# Exploring an antibody interface with a Ruminococcus protein

The target is a transposon-transfer assisting family protein from Ruminococcus.

Target sequence: MKDFTVEELNFLCILRDIDRKDTINNIVEATPYIADDDVRKIGERLLVTLETMTDAEYNDISFDETFEE

Starting antibody Fv, with VH and VL each numbered sequentially: VH: QVQLVQSGAEVKKPGSSVKVSCKASGYTFTSYHISWVRQAPGQGLEWIGGIRPRSGITNYNAKFQGRVTITVDKSTTTAYMELSSLRSEDTAVYFCARAPIPTILFGMDVWGQGTTVTVSS VL: DIQMTQSPSSLSASVGDRVTITCKASQSVYSLLAWYQQKPGKAPKFLIYAASTRASGVPDRFSGSGSGTDFTLTISSLQPEDFATYFCQQYLSRSQTFGQGTKLEIK

A model of the two together, with the target as the first chain:
């Protein structure tokens, strides 16, 4: 299941690490220091999604896709 | 004191490659992202790409994808940017800069002194 | 890519003047906007992040405001050392972009 918004995928690309557990840890560690409330909420939604997916689903995410503007 | 020191000026011919180094000191190297930004004479700033030193994960500006490689050597706390198939429009000052991990926390707070790369026949 | 457009491209002002520089993003960057000062022959200097937070050591005559797409850098009382080019930069997206710069000249 890969139903990320454009904003969530952008945020994920910035925060990603080698595996799902490390990516979750990156989000948890960064969130208290994000000054913008709306951006912090994107991180919180992303965290829920990552915690409910499997490692296999995480490994299928394409981080190299470009979003056309 | 936090410092990024870059390698010296380069003069290159079109079609060749250049590799610029950026030596970091005064902080935990793997705790910050390293970005590369260039500035052509009289022009603005252009982001080239960046790297997370611990994981080696890179992100590149699509304009440079396929011509740029950013790497790190954690043992020497040094980042490198290699640009290939050089053209005259690649003539610029190349800066390294550090940014937080993740980069959305704040901007680029410490910059190297810049490396002038001149591409001429 | 998110386009960042600054206005004006250049301006002249006198010591003591209040100066305003604007930066417009092609889409919302929330408050994830930084400002840099660059003097000739030097690397950019970090001034402001999160649209309005001054970096360490930056004089309080520098202030930033805005969110979303429209941002402003204000110098409340221009000093001779403020002659420089100023750049905005969005750091929301992984493909970061800068404004084209505003050159501030002292009359």
């Amino acid at each position: 299941m890969k139903d990320f918004t454009v904003e969530e995928l952008n945020f994920l690309c910035i925060l990603r690490d080698i595996d799902r557990k490390d990516t979750i840890n990156n989000i948890v560690e960064a969130t208290p220091y994000i000054a913008d409330d709306d951006v912090r909420k994107i991180g919180e939604r992303l965290l829920v999604t990552l915690e409910t997916m499997t490692d296999a689903e995480y490994n299928d995410i394409s981080f190299d896709e470009t979003f056309e503007e | 004191q936090v410092q990024l020191v870059q390698s010296g000026a380069e003069v290159k011919k079109p079609g060749s490659s250049v590799k610029v180094s950026c030596k970091a000191s005064g902080y935990t190297f793997t705790s910050y992202h390293i970005s590369w930004v260039r500035q052509a004479p009289g022009q603005g700033l252009e982001w080239i790409g960046g790297i997370r030193p611990r994981s080696g994960i890179t992100n590149y500006n699509a304009k440079f994808q396929g011509r740029v490689t950013i790497t790190v050597d954690k043992s020497t706390t040094t980042a490198y940017m290699e640009l290939s198939s050089l053209r005259s429009e690649d003539t610029a000052v190349y800066f390294c800069a550090r940014a937080p991990i993740p980069t959305i926390l704040f901007g680029m707070d410490v910059w190297g002194q810049g490396t002038t790369v001149t591409v001429s026949s | 890519d998110i386009q960042m457009t600054q206005s004006p491209s250049s301006l002249s002002a006198s010591v003591g003047d209040r100066v305003t520089i604007t930066c417009k993003a092609s889409q919302s960057v929330y408050s994830l906007l930084a400002w840099y000062q660059q003097k000739p022959g030097k690397a950019p200097k970090f001034l402001i992040y999160a649209a309005s937070t001054r970096a360490s050591g930056v004089p309080d005559r520098f202030s930033g405001s805005g969110s979303g797409t429209d941002f402003t850098l204000t110098i409340s009382s221009l000093q001779p050392e403020d002659f420089a080019t100023y750049f905005c930069q969005q750091y929301l997206s992984r493909s970061q972009t800068f404004g084209q710069g505003t050159k501030l000249e002292i009359k």

The structures and outcomes described here are predictions from a structural model, plausible but not verified by measurement.

## Step 1: VL position 94

Does the variant with R to Q at position 94 of VL outperform the starting design at binding?

Prediction: No, they perform alike.

In CDR-L3, VL R94 rests against target C13, hydrogen bonds to the backbone of target F63 and E65, and uses its own backbone to bond to target N10. Glutamine gives up these bonds and lies against target C13 and I14. Either the bonds are worth little or the new packing makes up for them. The starting design stays.

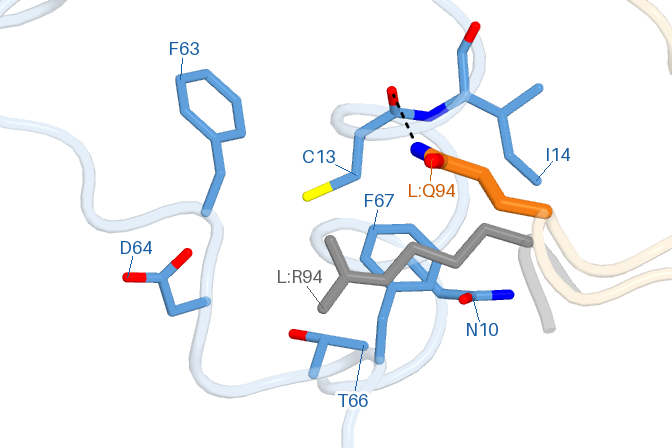
R to Q at VL position 94, with the old side chain in gray, the new one in orange, and target residues including N10, C13, I14 and F63 in blue. Here and below, any dashes link polar atoms that lie close in one sampled model; some don't hold up in repeat predictions, and the text doesn't count them.

## Step 2: VH position 52

What would you expect R to G at position 52 of VH to do to the strength of binding, if anything?

Prediction: Probably weaken it.

VH R52, in CDR-H2, hydrogen bonds to the backbone of target I14 and R16. It also leans on R16, bringing like charges close together. Glycine removes the side chain altogether, but the model cannot place this variant reliably, so the cause of the loss is unclear. Arginine is kept.

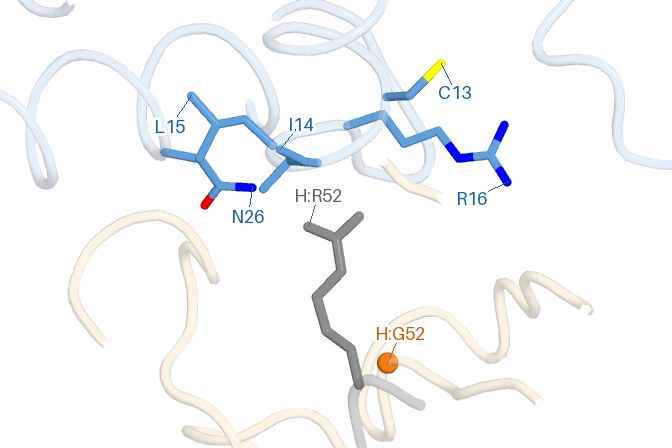
R to G at VH position 52, beside target I14, L15 and R16.

## Step 3: VL position 30

If we make the replacement Y to I at position 30 of VL, do we lose affinity?

Prediction: Yes, modelled affinity falls sharply.

VL Y30, in CDR-L1, hydrogen bonds to target E7 and lies against target D36, D38 and V39. Tyrosine suits this acidic patch, offering a hydroxyl to a carboxylate and a broad ring for packing. Isoleucine has neither, which may explain the drop, although its own contacts are too uncertain to describe. Tyrosine stays.

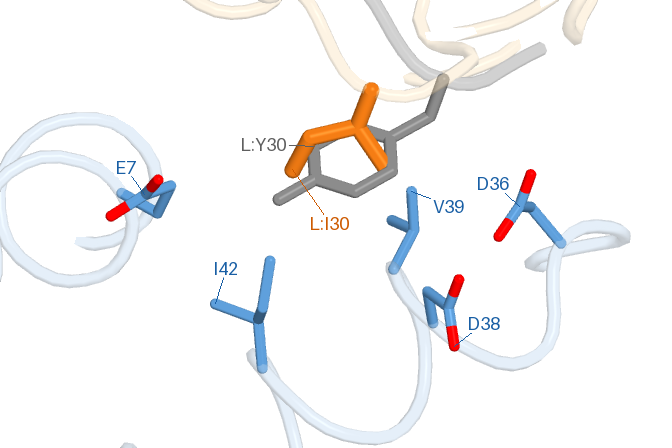
Y to I at VL position 30, with target E7, D36, D38 and V39.

## Step 4: VL position 50

Is A to I at position 50 of VL a gain, a loss or neutral for binding?

Prediction: A loss.

VL A50, in CDR-L2, only grazes target A35. A larger, branched side chain may not fit there, but that is a guess, since the variant has no dependable bound structure. Alanine remains.

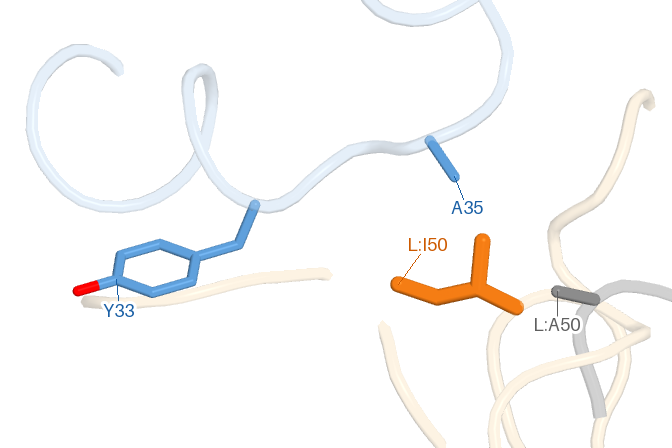
A to I at VL position 50, near target Y33 and A35.

## Step 5: VH position 52

Does the variant with R to D at position 52 of VH outperform the best design so far?

Prediction: No, the two are expected to bind about equally well.

Aspartate loses arginine's hydrogen bonds to the backbone of target I14 and R16 and makes no lasting contact of its own. It does put a negative charge where a positive one sat near target R16, so friendlier electrostatics may offset the lost bonds. The replacement is not carried forward.

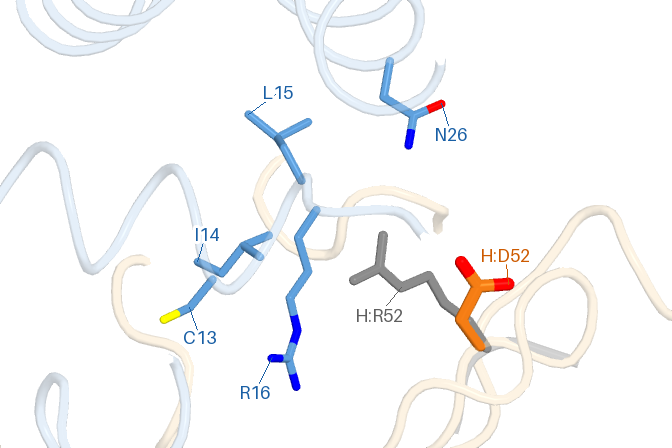
R to D at VH position 52, beside target I14, L15 and R16.

## Step 6: VL position 30

How would you expect Y to L at position 30 of VL to affect binding, if at all?

Prediction: Probably weaken it a great deal.

Leucine cannot reproduce tyrosine's hydrogen bond to target E7, and the model finds no trustworthy arrangement for this complex. With leucine and isoleucine both faring badly, hydrophobic bulk alone seems insufficient, though neither variant separates the value of the ring from that of the hydroxyl. VL Y30 is retained.

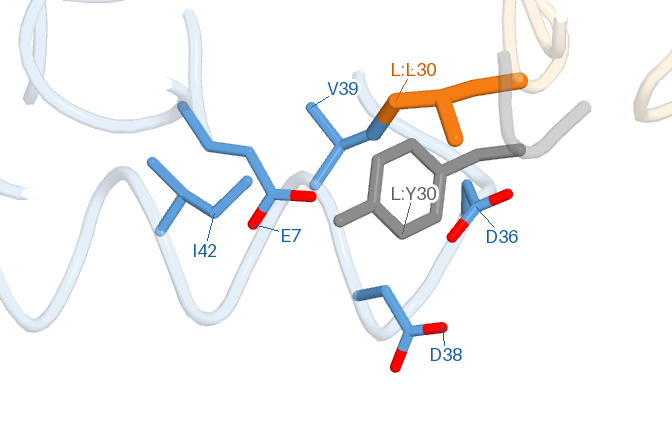
Y to L at VL position 30, with target E7, D36, D38 and V39.

## Step 7: VH position 52

Do we lose affinity with R to Y at position 52 of VH?

Prediction: Yes, computed affinity falls.

Tyrosine puts a rigid ring in place of the flexible arginine that reaches the backbone of target I14 and R16. Like glycine, it may forfeit those bonds without aspartate's compensating charge, but the modelled complex is too uncertain to confirm this. The starting design is still the best design so far.

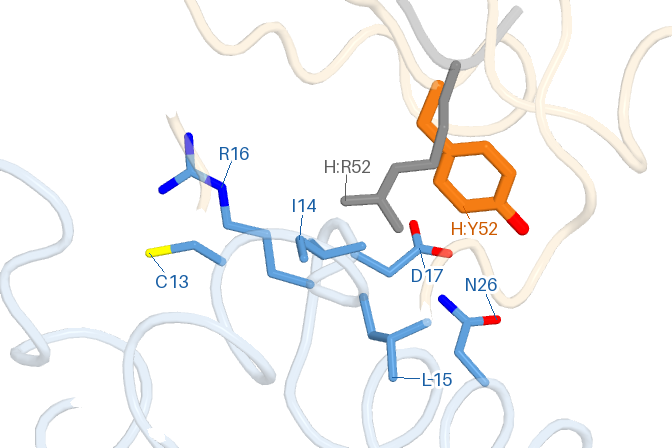
R to Y at VH position 52, near target I14, R16 and D17.

## Step 8: VL position 94

Would you label R to L at position 94 of VL a gain, a loss or neutral for binding?

Prediction: Neutral.

Leucine trades arginine's hydrogen bonds and its contact with target C13 for hydrophobic packing against target I14 and F67. Elsewhere, VH R52 gains a hydrogen bond to the backbone of target C13, VH N59 meets target F67, and the backbones of VH Y60 and target E65 bond to each other. The exchange appears to come out even, and leucine is not adopted.

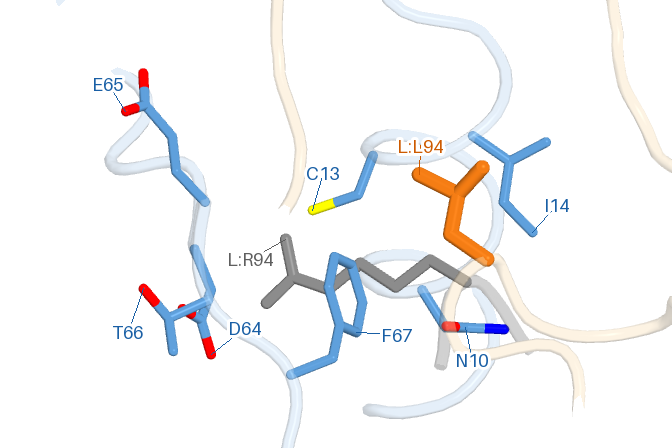
R to L at VL position 94, with target N10, C13, I14, E65 and F67.

## Step 9: VL position 94

Does R to Y at position 94 of VL give a variant that outperforms the best design so far?

Prediction: Yes, it is expected to bind better.

Tyrosine keeps the backbone hydrogen bond to target N10 and the packing against target C13. Its ring also covers target I14 and F67, and it bonds to the target backbone at F67 instead of F63 and E65. In CDR-H2, the backbone of VH T58 now bonds to target R16, while VH N59 bonds to both R16 and the backbone of target C13.

Leucine also reaches I14 and F67 without any benefit, so the advantage plausibly comes from combining broad packing with hydrogen bonding. VL Y94 is carried forward.

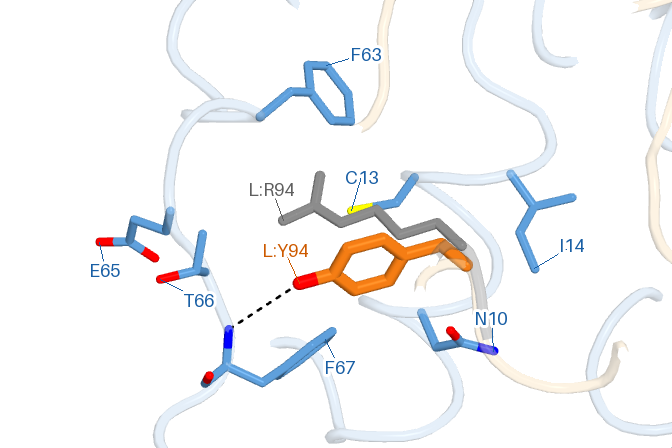
R to Y at VL position 94, with target N10, C13, I14 and F67.

## Step 10: VL position 93

What, if anything, should S to Y at position 93 of VL do to binding strength?

Prediction: Probably strengthen it.

VL S93, in CDR-L3, only brushes target N10 and I14, whereas tyrosine settles against N10. Its neighbour VL L92 picks up contact with target V39, while VH A62 loses contact with target T66. The ring probably helps by covering surface that serine is too small to reach. VL Y93 joins Y94 in the best design so far.

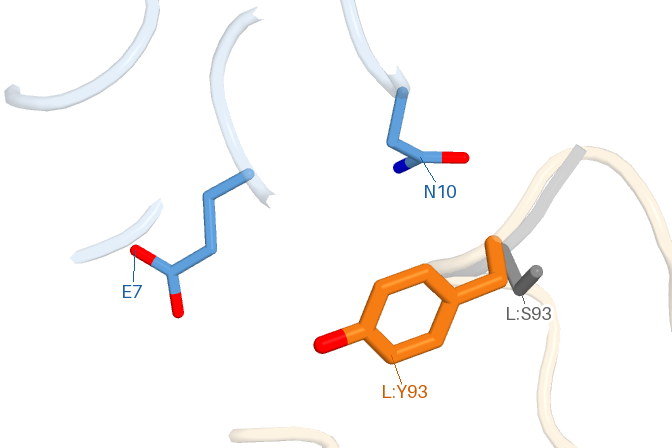
S to Y at VL position 93, near target E7 and N10.

## Step 11: VH position 57

If we make the replacement I to D at position 57 of VH, do we lose affinity?

Prediction: Yes, predicted affinity drops steeply.

VH I57, in CDR-H2, lies against target R16 and D17. Aspartate still touches R16 and forms a salt bridge with it, but loses D17, which instead forms a salt bridge with VH R54.

Exposed salt bridges often yield little, because charged groups must shed water to pair up. Here they apparently cannot repay the loss of isoleucine's nonpolar packing along the target loop. Isoleucine stays.

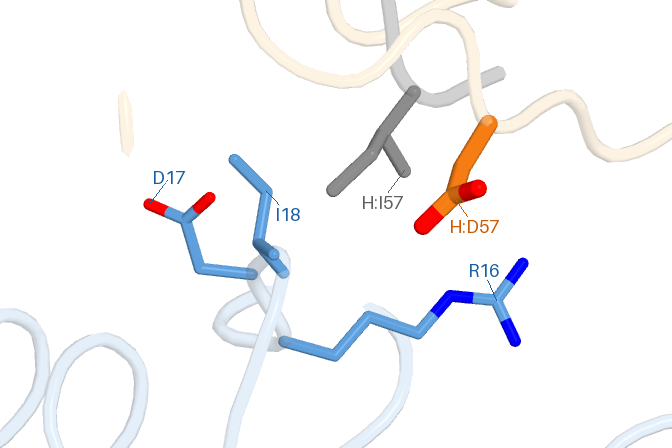
I to D at VH position 57, beside target R16, D17 and I18.

## Step 12: VL position 92

For binding, does L to F at position 92 of VL count as a gain, a loss or neutral?

Prediction: A gain.

VL L92, in CDR-L3, touches target V39 and hydrogen bonds through its backbone to target N10. Phenylalanine preserves both interactions and extends to target E7 and I42. The larger ring seems to fill the space between these helical residues more completely. VL F92 is carried forward with Y93 and Y94.

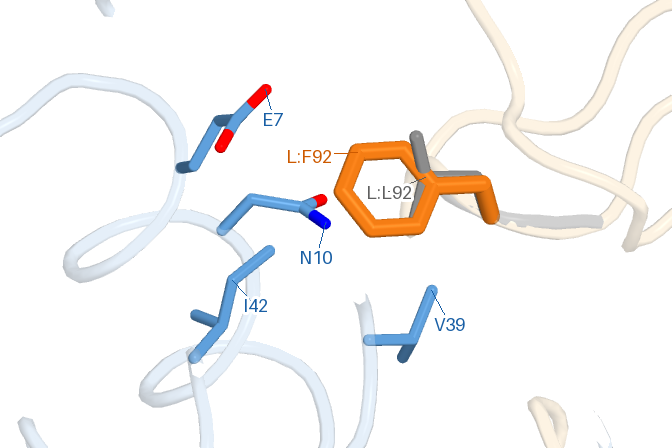
L to F at VL position 92, with target E7, N10, V39 and I42.

## Step 13: VL position 93

Does the variant with Y to L at position 93 of VL outperform the best design so far at binding?

Prediction: No, it underperforms.

Both side chains sit against target N10, so the contacts alone do not explain the difference. A flat ring may cover the asparagine's amide better than either branched leucine or small serine. Tyrosine is kept.

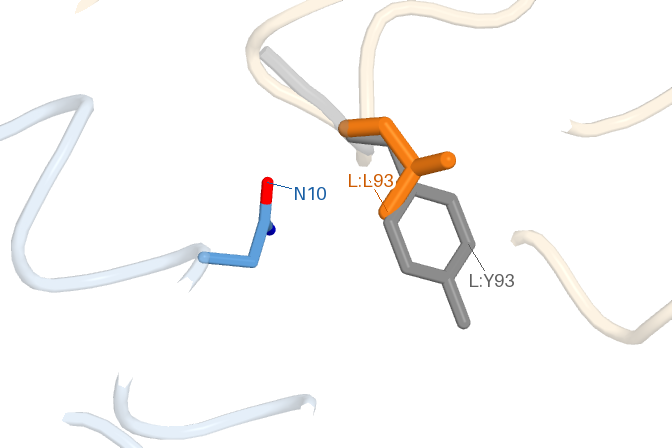
Y to L at VL position 93, beside target N10.

## Step 14: VL position 91

What effect on binding, if any, would you expect from Y to F at position 91 of VL?

Prediction: Probably a severe weakening.

VL Y91, in CDR-L3, has no persistent contact with the target, and phenylalanine merely skims target I14. The larger changes are in CDR-H3. VH I104 loses target F11 and I14, and VH P102 exchanges target L15 for E29. Meanwhile, VH T103 gains target Y33 and VH L105 gains target F11.

The replacement removes only a hydroxyl, which suggests that this group helps hold CDR-H3 in position on the target's hydrophobic surface. VL Y91 remains.

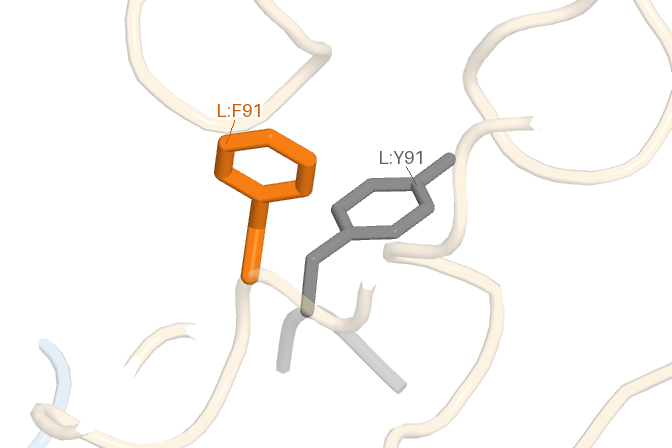
Y to F at VL position 91, with no target residue near enough to be drawn.

## Step 15: VH position 52

With VL F92, Y93 and Y94 in place, do we lose affinity from R to G at position 52 of VH?

Prediction: No, modelled affinity is kept.

VH R52 now hydrogen bonds to the backbone of target R16 and forms a salt bridge with target D17. Glycine makes no stable contact, yet the penalty seen in step 2 is gone. Perhaps the remodelled CDR-L3 and the bonds from VH T58 and N59 make arginine dispensable. With no predicted gain from glycine, R52 stays.

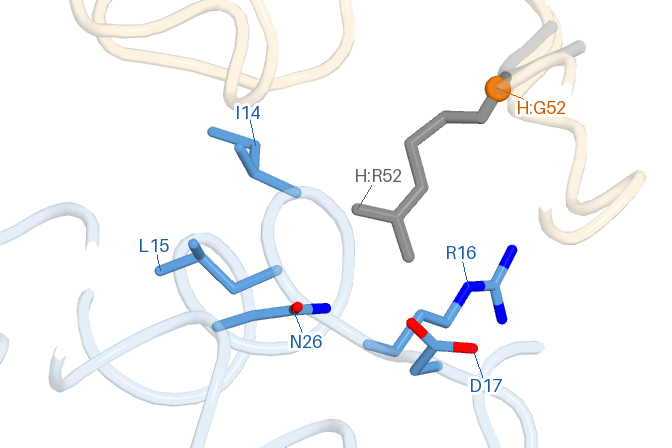
R to G at VH position 52, near target I14, R16 and D17.

## Step 16: VH position 102

Which label fits P to L at position 102 of VH: a binding gain, a loss or neutral?

Prediction: A loss.

VH P102, in CDR-H3, nestles against target L15 and A30. Leucine keeps both and adds target N26, so lost contacts cannot account for the result. Proline restricts the backbone, and its support for the loop's shape may matter more than leucine's reach. Proline is retained.

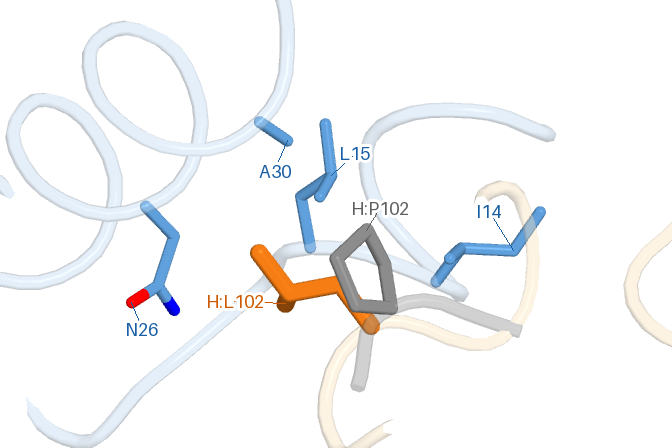
P to L at VH position 102, with target L15, N26 and A30.

## What this target wants from a binder

The best design overall carries three VL replacements: L to F at position 92, S to Y at position 93 and R to Y at position 94. It is predicted to bind far better than the start, and its interface is modelled with confidence.

Final sequence: VH: QVQLVQSGAEVKKPGSSVKVSCKASGYTFTSYHISWVRQAPGQGLEWIGGIRPRSGITNYNAKFQGRVTITVDKSTTTAYMELSSLRSEDTAVYFCARAPIPTILFGMDVWGQGTTVTVSS VL: DIQMTQSPSSLSASVGDRVTITCKASQSVYSLLAWYQQKPGKAPKFLIYAASTRASGVPDRFSGSGSGTDFTLTISSLQPEDFATYFCQQYFYYSQTFGQGTKLEIK

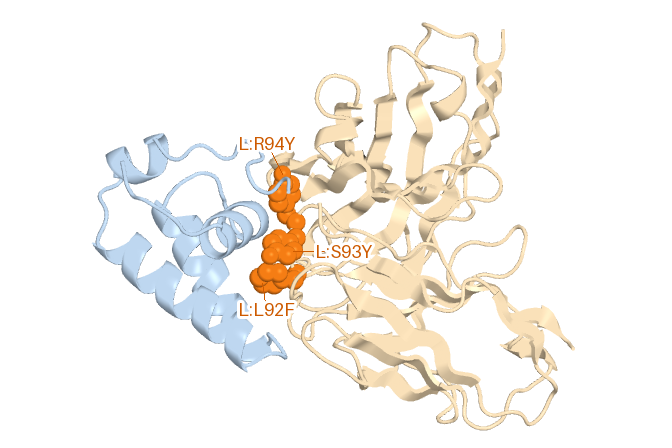
The whole final complex, with the target in pale blue, the binder in pale orange and the side chains that differ from the start as orange spheres.

The predictions favor aromatic side chains along CDR-L3: VL F92 against target E7, V39 and I42, VL Y93 against target N10, and VL Y94 across target C13, I14 and F67. They also strongly favor tyrosine at VL position 30, bonding to target E7 beside the acidic D36 and D38. VL S31 and L32 add contacts with target D36 and V39, though neither is varied here.

On VH, the modelled interface rests largely on nonpolar packing. The predictions favor isoleucine at position 57 against target R16 and D17, and proline at position 102 against target L15 and A30. VH I104 and L105, also not varied, together cover target F11, I14, Y33 and I34. VH position 52 depends on context, tolerating aspartate in the starting design and glycine only in the final one.

The predictions argue against aliphatic replacements for VL Y30 and Y93, isoleucine at VL position 50, tyrosine at VH position 52, and aspartate at VH position 57, despite its salt bridge. They also favor preserving VH P102 and the hydroxyl of VL Y91, whose value seems to lie in shaping the binder's own CDR-H3 loop.